# Reading the helical face of a UPF0178 protein

A methionine lies in the middle of a nonpolar patch on UPF0178 protein U473_02870, from Bacillota, with charged side chains scattered over the surrounding helices. This surface is the target of a 69-residue minibinder. The structures and binding effects described here are all computed, and none comes from a laboratory test.

Target sequence: MKILVDADAMPVKKEIVNVAKEFHLPVIMFADTSHLIDDGYSKVITVDKGRDSVDMKLVQYVKANDIVITQDYGVATMVLAKQAFAMHPNGFLFQADNLDQLLFERYLSQKSRRAGIKTSGPKKRSKGANHLFEFEFRKLVQRVYFMIK

Starting binder: QDIVDALVRIAKRTARYGQGRGTAEEVAEFLRDFPRMRIFRAMLDEEDLARLQRVLREEAEEVERRARQ

Structure prediction before any mutation:
Amino acid sequence: MKILVDADAMPVKKEIVNVAKEFHLPVIMFADTSHLIDDGYSKVITVDKGRDSVDMKLVQYVKANDIVITQDYGVATMVLAKQAFAMHPNGFLFQADNLDQLLFERYLSQKSRRAGIKTSGPKKRSKGANHLFEFEFRKLVQRVYFMIK
Amino acid sequence: QDIVDALVRIAKRTARYGQGRGTAEEVAEFLRDFPRMRIFRAMLDEEDLARLQRVLREEAEEVERRARQ
């Protein structure tokens, strides 16, 4: 069991490491060569290209029961197909029952943009979102950690 | 468990959700486009990608057939 992070523009790196240290779990941060990550705990894997290369490298490392922190729905889909867990930095778990809605509604939104129809922009990150993430992430880690003993 | 079978199940569940939210044309198009996601094309071998594409094309055709009835 390990924690895998798409570290490019990840707002909750500190919260991830705090929980991971509590359970003595390995953290691997994936980033392009333009980022510096030095938290004294995480392993950092740098890729030569942009975000697209980061996503592919991250998914290559996924094993069953790993926990992935990602904002990308395609990555989350692959993670679930590999019998691992995916959590969004806003503190929600990607699950079978919410992934259907997220994927289809994202698809309709992309189709509308291709047709030139204005769609809703991204939600603004709420105050306390980092605290909510840390709370929900700790719950997930506890559940998975004791499930696989 | 087979990765393609898992992806097919996810796509079919998403399509069932979509039948209450979009048109039959939109649902069928989603099914045909699902295998084209960049991460699947990058991570699946040629045989797995072809099987995913074939199964979901057949499902899209079923959605279209039902809509004509």

That methionine is the target's Met78, which the binder reaches with its first and third helices. The first and second also flank the target's Phe104. Each variant is built on, and compared with, the best design so far, called the reference. Mutations are always in the binder.

## The edges of the site

What does Arg13Trp do? Arg13, on the binder's first helix, rests against the target's Ala96 and forms a salt bridge with Asp100. The swap is predicted to be tolerated, and the reference stays. Tryptophan keeps the Ala96 contact and gives up the bridge, which suggests that this charge pair contributes little.

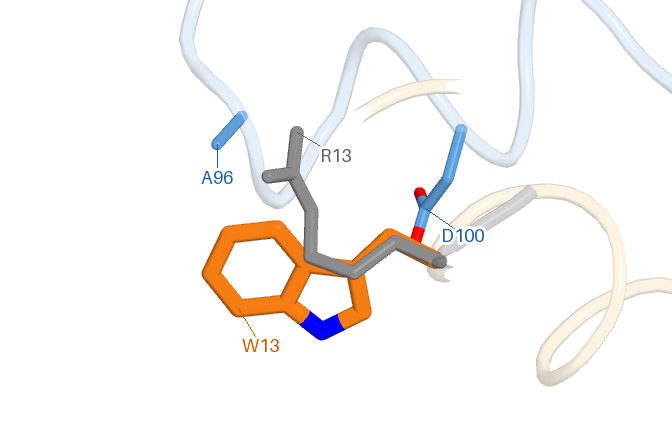
Arg13Trp beside Ala96 and Asp100, with the old side chain in gray, the new one in orange and target residues in blue. The close-ups each come from a single predicted structure, whose polar contacts are dashed; the text follows the consensus of the predictions, so the two can differ.

How does Met37Ile fare? The binder's Met37 sits in a loop and only grazes the target's Gly74. The modelled interaction gets stronger, making this the new reference. Isoleucine is just as distant, but binder Ile3 now reaches Met78, and Tyr17 and Arg21 lean on Glu105. The branched side chain may act indirectly, by settling the loop.

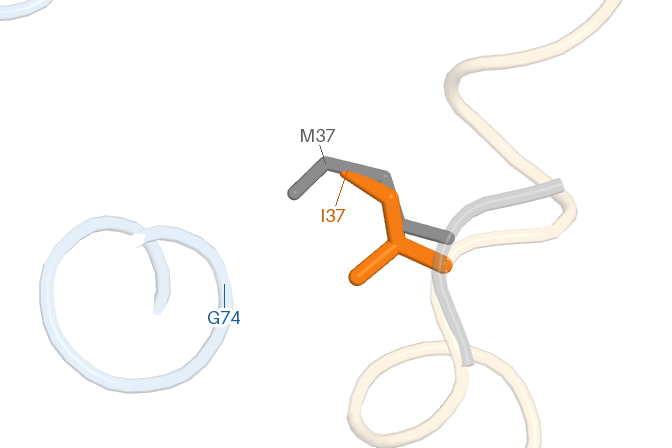
Met37Ile near the target's Gly74.

What comes of Ala6Glu/Ile10Glu/Glu29Asp? In the first helix, Ala6 touches the target's Ala81 and Ile10 its Thr77, while Glu29 in the second pairs with Lys111. The set is predicted to impair binding severely and is dropped. No reliable placement of the binder emerges. Two carboxylates facing a largely nonpolar patch are a plausible cause, though the mutations cannot be separated.

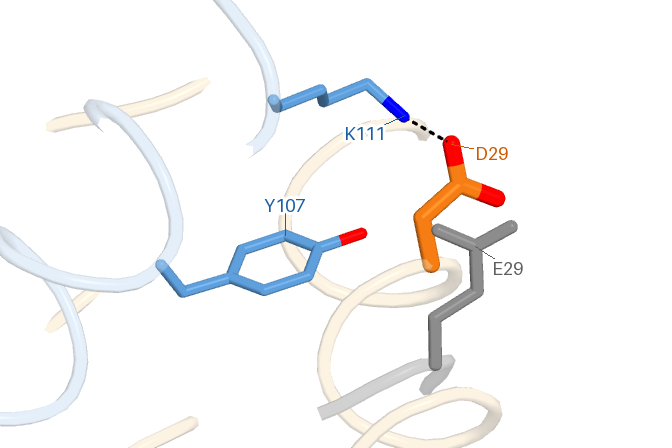
Glu29Asp with the target's Tyr107 and Lys111.

## Around Met78 and out to Lys111

What about Gln1Glu/Arg21His/Met43Tyr? Gln1, at the binder's tip, brushes the target's Gln83. Arg21 lies against Phe104 and Leu108 and bridges to Glu105, and Met43, on the third helix, covers Met56, Val59, Gln60 and Met78. Together the mutations are predicted to boost binding, and all enter the reference. Glu1 has no lasting contact and His21 only skims Phe104. Tyr43 leaves Met56, keeps the other partners and hydrogen bonds to Lys82. A ring with a polar tip suits this border between oily and charged surface, but its share of the gain is unknown.

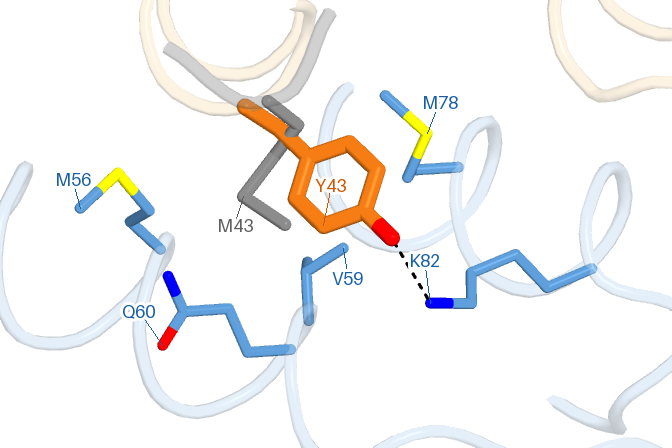
Met43Tyr among the target's Met56, Val59, Gln60, Met78 and Lys82.

What happens with Leu7His? The binder's Leu7 nestles against the target's Met78 and Ala81. Histidine is predicted to be very damaging, so leucine stays. The variant cannot be placed with confidence, perhaps because burying a polar ring here costs it hydrogen bonds to water that the nonpolar neighbors cannot replace.

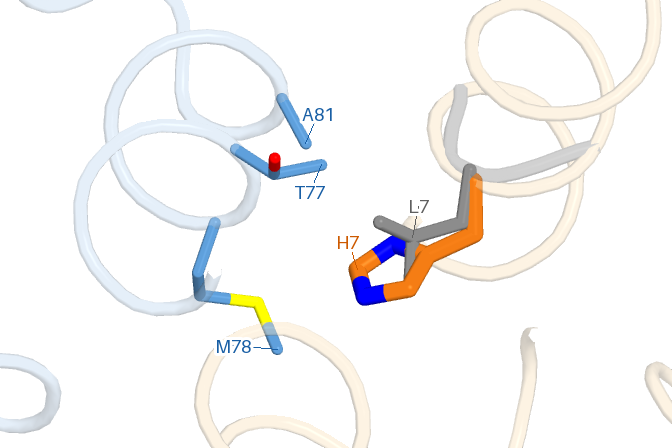
Leu7His laid onto the earlier design's pose, with the target's Thr77, Met78 and Ala81.

Where does Glu29Gly lead? It removes the binder side chain that forms a salt bridge with the target's Lys111. The change is predicted to improve binding and joins the reference. Glycine makes only a glancing contact with Tyr107. The contacts do not explain the gain, although the bridge appears dispensable.

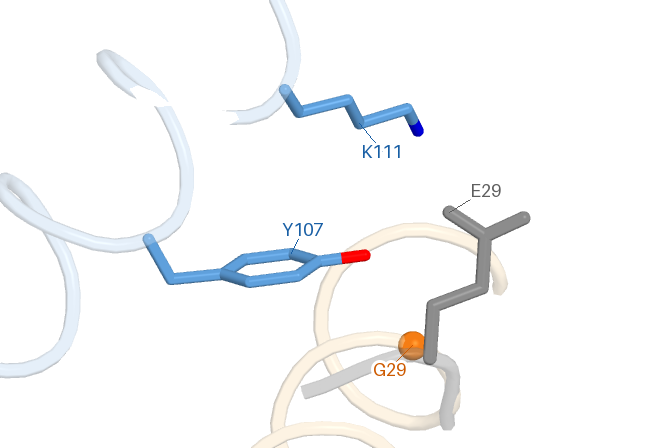
Glu29Gly near the target's Tyr107 and Lys111.

How does Ile10Thr compare? The binder's Ile10 now spans the target's Thr77 and Ala81. Predicted binding is essentially unchanged, and isoleucine is retained. Threonine holds on to Thr77 alone. Binder Leu7 slips off Ala81 and Phe34 off Thr77, while Arg13 gains a hydrogen bond to the Ala96 backbone. Threonine's similar branched shape may be enough here.

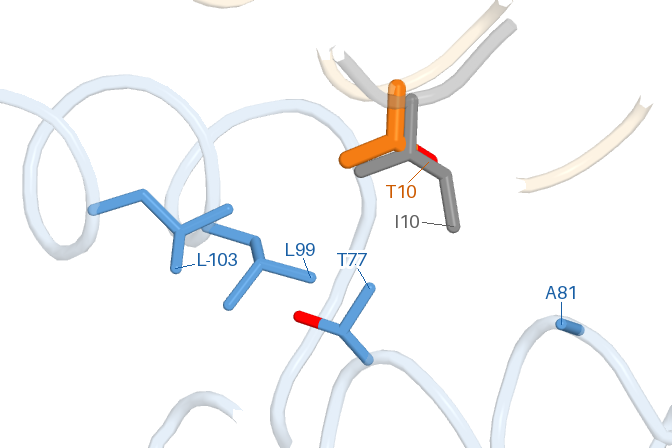
Ile10Thr with the target's Thr77, Ala81, Leu99 and Leu103.

What is the effect of Tyr43Asn? The binder's Tyr43 lies across the target's Val59, Gln60 and Met78 and bonds to Lys82. The modelled interaction gets weaker, so tyrosine remains. Asparagine touches only Val59 and is probably too short to cover the surface that methionine and tyrosine both reach.

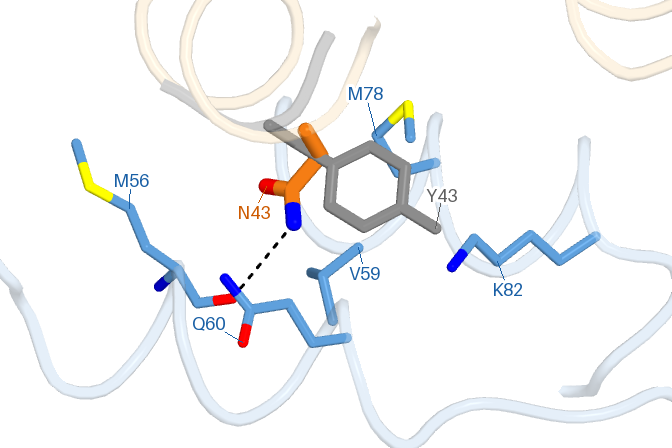
Tyr43Asn with the target's Val59, Gln60, Met78 and Lys82.

## From Thr77 to Tyr107

How does Ile10Val/Thr14Trp/Ala42Asp turn out? Binder Ile10 contacts the target's Thr77 and Ala81, and Ala42 contacts Met56. Thr14, on the first helix, hydrogen bonds to Asp100 and fits against Leu103 and Phe104. The combination is predicted to diminish binding sharply and is set aside. No dependable pose is found. Tryptophan may crowd a tight spot, or aspartate may sit poorly beside methionine.

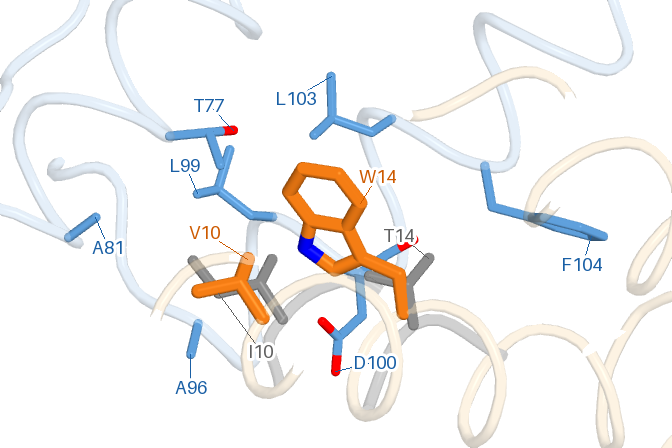
Thr14Trp and Ile10Val with the target's Thr77, Ala81, Asp100, Leu103 and Phe104.

And Ile10Leu/Thr14Met/Phe34Thr? This varies the same two first-helix positions along with Phe34, which rests on the target's Thr77 from the second helix. The modelled interaction becomes far weaker, and the reference stands. Leu10 loses Ala81, Met14 loses Phe104 and the bond to Asp100, and Thr34 makes no steady contact. Binder Phe30 also leaves Leu103, though Asp33 gains a hydrogen bond to Tyr107. Looser packing may be responsible, but no single mutation can be blamed.

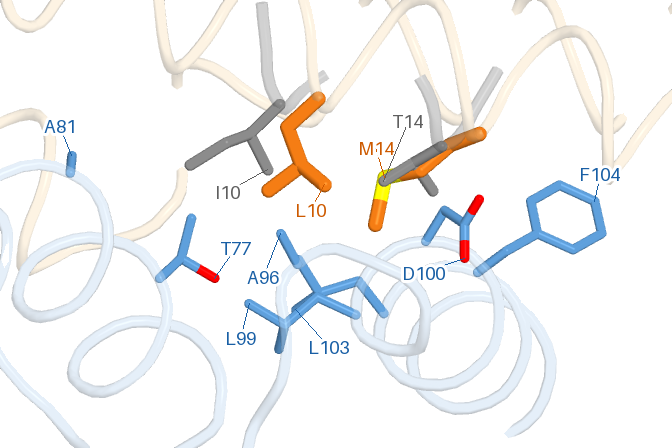
Ile10Leu and Thr14Met with the target's Thr77, Ala81, Asp100, Leu103 and Phe104.

What follows from Ala6Ile/His21Ile/Asp33Ile? Binder Ala6 meets the target's Ala81, His21 skims Phe104, and Asp33 lies against Tyr107. The trio is predicted to impair binding and is not kept. Each isoleucine touches its predecessor's partner, and binder Phe30 gains a backbone hydrogen bond to Tyr107, while Ile10 loses Ala81. These contacts offer no clear explanation, but extra nonpolar contact is evidently not always a benefit.

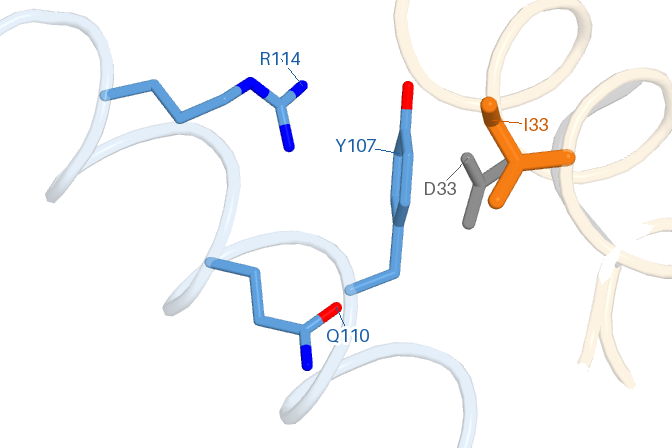
Asp33Ile with the target's Tyr107, Gln110 and Arg114.

What does Phe30Glu bring? Phe30, on the binder's second helix, sits against the target's Leu103, Phe104 and Tyr107. Glutamate is predicted to be highly damaging and is rejected. It finds no stable partner, and the binder shifts: Ile10 moves from Thr77 to Leu80, and Arg13 parts from Asp100. The phenyl ring probably anchors the helix in a hydrophobic cluster that a carboxylate cannot join.

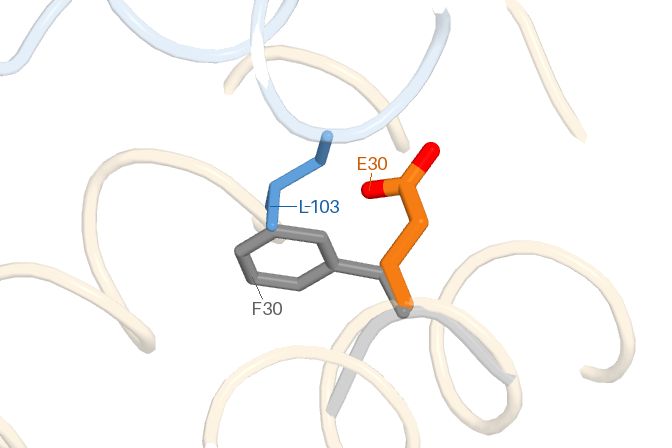
Phe30Glu and the target's Leu103, with the old binder laid onto the new pose.

What about Asp33Glu? The binder's Asp33 leans on the target's Tyr107, and the mutation lengthens it by one carbon. This is predicted to be neutral, leaving the reference as it is. Glutamate keeps the contact, while binder Tyr17 loses its hydrogen bond to Glu105. There seems to be room for either acid.

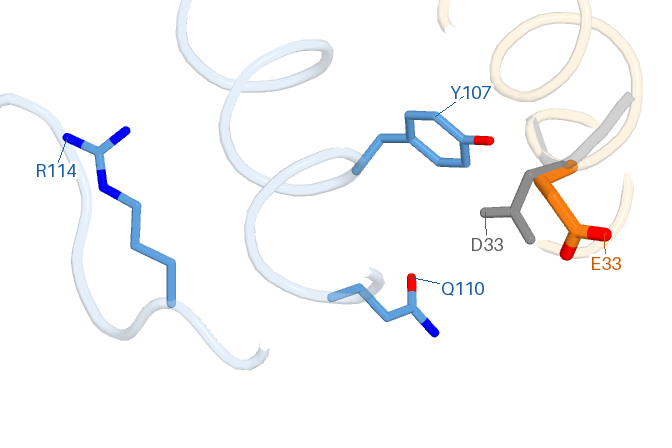
Asp33Glu with the target's Tyr107, Gln110 and Arg114.

How does Arg13Asn/Tyr17Ile/Gly29Val do? Binder Arg13 touches the target's Ala96 and bridges to Asp100, and Gly29 grazes Tyr107. Tyr17, on the first helix, covers Asp100, Gln101 and Phe104 and bonds to Glu105. The set is predicted to diminish binding and goes no further. Asn13 bonds to the Asp97 backbone, both it and Ile17 touch Asn98, and Val29 has no regular partner. Losing the broad tyrosine ring is a reasonable suspect, though it is not tested alone.

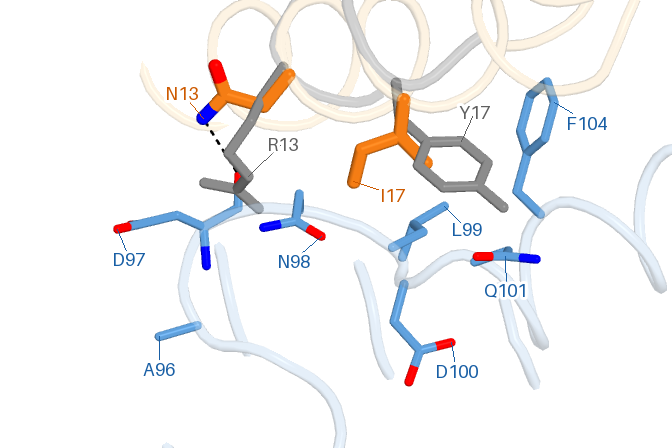
Tyr17Ile and Arg13Asn with the target's Asp97, Asn98, Asp100, Gln101 and Phe104.

## Between Asp55 and Asp100

What results from Phe40Lys? The binder's Phe40 presses against the target's Thr77 and Met78 from the third helix. The modelled interaction gets much weaker, so phenylalanine stays. Lysine abandons both for a salt bridge with Asp55. Binder Arg38 loses its own bridge to that residue, and Ile39 comes away from Asp55 and Met56. The new charge pair, even with added contacts at Leu80 and Tyr107, apparently cannot replace the lost packing.

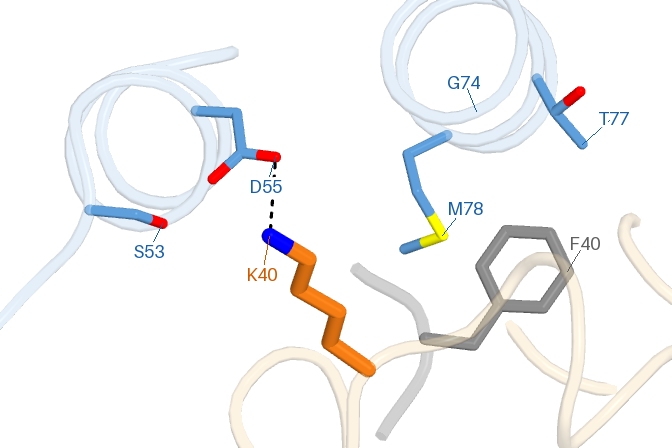
Phe40Lys with the target's Asp55, Thr77 and Met78.

What does Thr14Gln change? The binder's Thr14 combines a hydrogen bond to the target's Asp100 with close contact to Leu103 and Phe104. Glutamine is predicted to impair binding greatly and is discarded. It keeps the hydrogen bond but loses both nonpolar partners, implying that threonine's compact fit matters more than the bond.

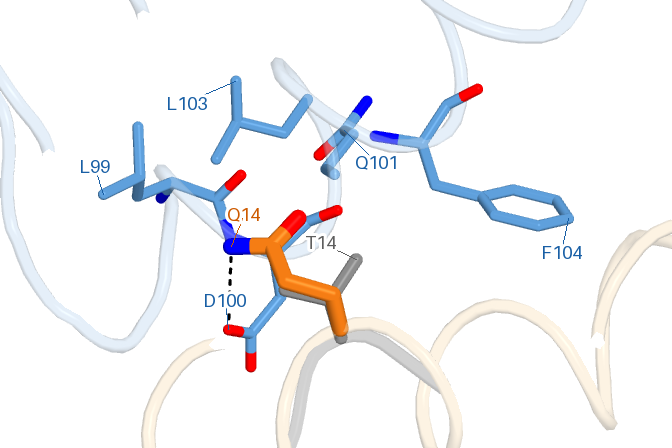
Thr14Gln with the target's Asp100, Leu103 and Phe104.

How does Arg13Gln play out? It takes away the charge with which binder Arg13, lying over the target's Ala96, pairs with Asp100. The mutation is predicted to be tolerated, and the reference is unchanged. Glutamine only brushes these residues. Binder Thr14 also loses its hydrogen bond to Asp100, while Arg38 gains one to Ser53. As with tryptophan, the salt bridge looks optional.

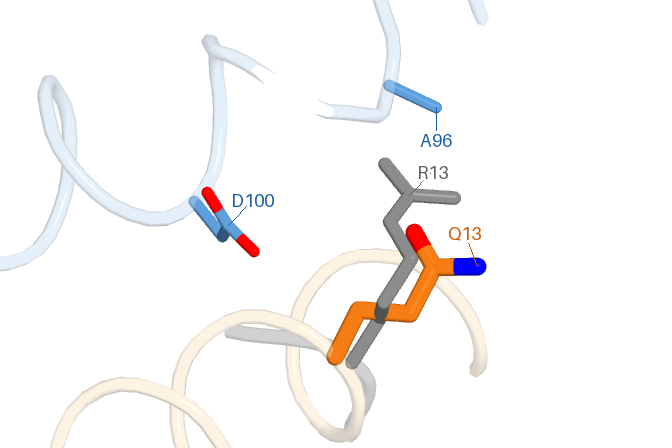
Arg13Gln beside the target's Ala96 and Asp100.

What happens with Ile39Tyr? Ile39, on the binder's third helix, tucks among the target's Asp55, Met56, Val59, Gly74 and Met78. Tyrosine is predicted to be severely damaging and is not adopted. It hydrogen bonds to Asp55 and Asp72 and touches Gly74 and Val75, but leaves Met56, Val59 and Met78, and binder Arg38 loses its salt bridge. The ring probably does not fit the hollow that isoleucine fills.

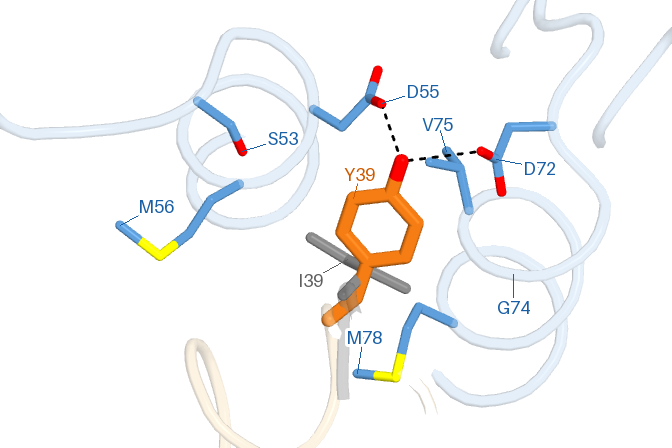
Ile39Tyr with the target's Asp55, Met56, Asp72, Gly74, Val75 and Met78.

## The whole interface

The best design carries Gln1Glu/Arg21His/Glu29Gly/Met37Ile/Met43Tyr. Its interface is modelled with confidence, and it is predicted to bind far better than the starting binder.

Final binder: EDIVDALVRIAKRTARYGQGHGTAEEVAGFLRDFPRIRIFRAYLDEEDLARLQRVLREEAEEVERRARQ

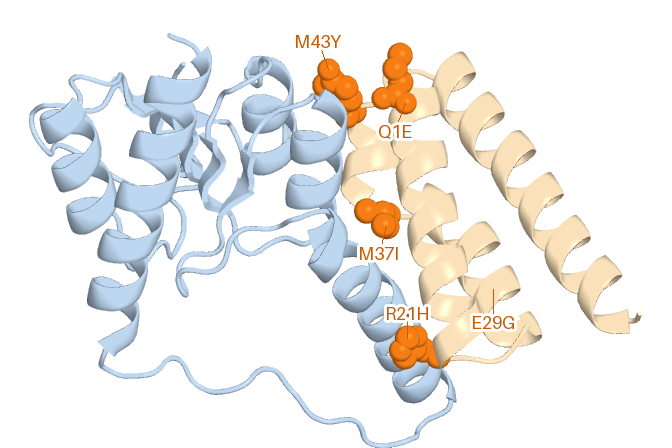
The final complex, with the target in pale blue, the binder in pale orange and side chains that differ from the start as orange spheres.

The predictions favor well-fitted nonpolar contact on two patches of this target. Around its Met78, the binder does best with aliphatic Leu7 and Ile39, aromatic Phe40, and a large residue at 43, such as a tyrosine that also reaches Lys82. Around the target's Leu103, Phe104 and Tyr107, the favored residues are a compact Thr14 and an aromatic Phe30, with Tyr17 a likely but less certain contributor.

Other binder positions allow more freedom. Position 13 accepts tryptophan or glutamine, 10 accepts threonine, and 33 takes either acid. Glycine at 29 and isoleucine at 37 are predicted to be advantageous despite making little contact. The models argue against charged or polar replacements at 7, 30 and 40, bulkier side chains at 14 and 39, and a short one at 43. On this surface, they do not favor trading close nonpolar packing for a salt bridge or hydrogen bond.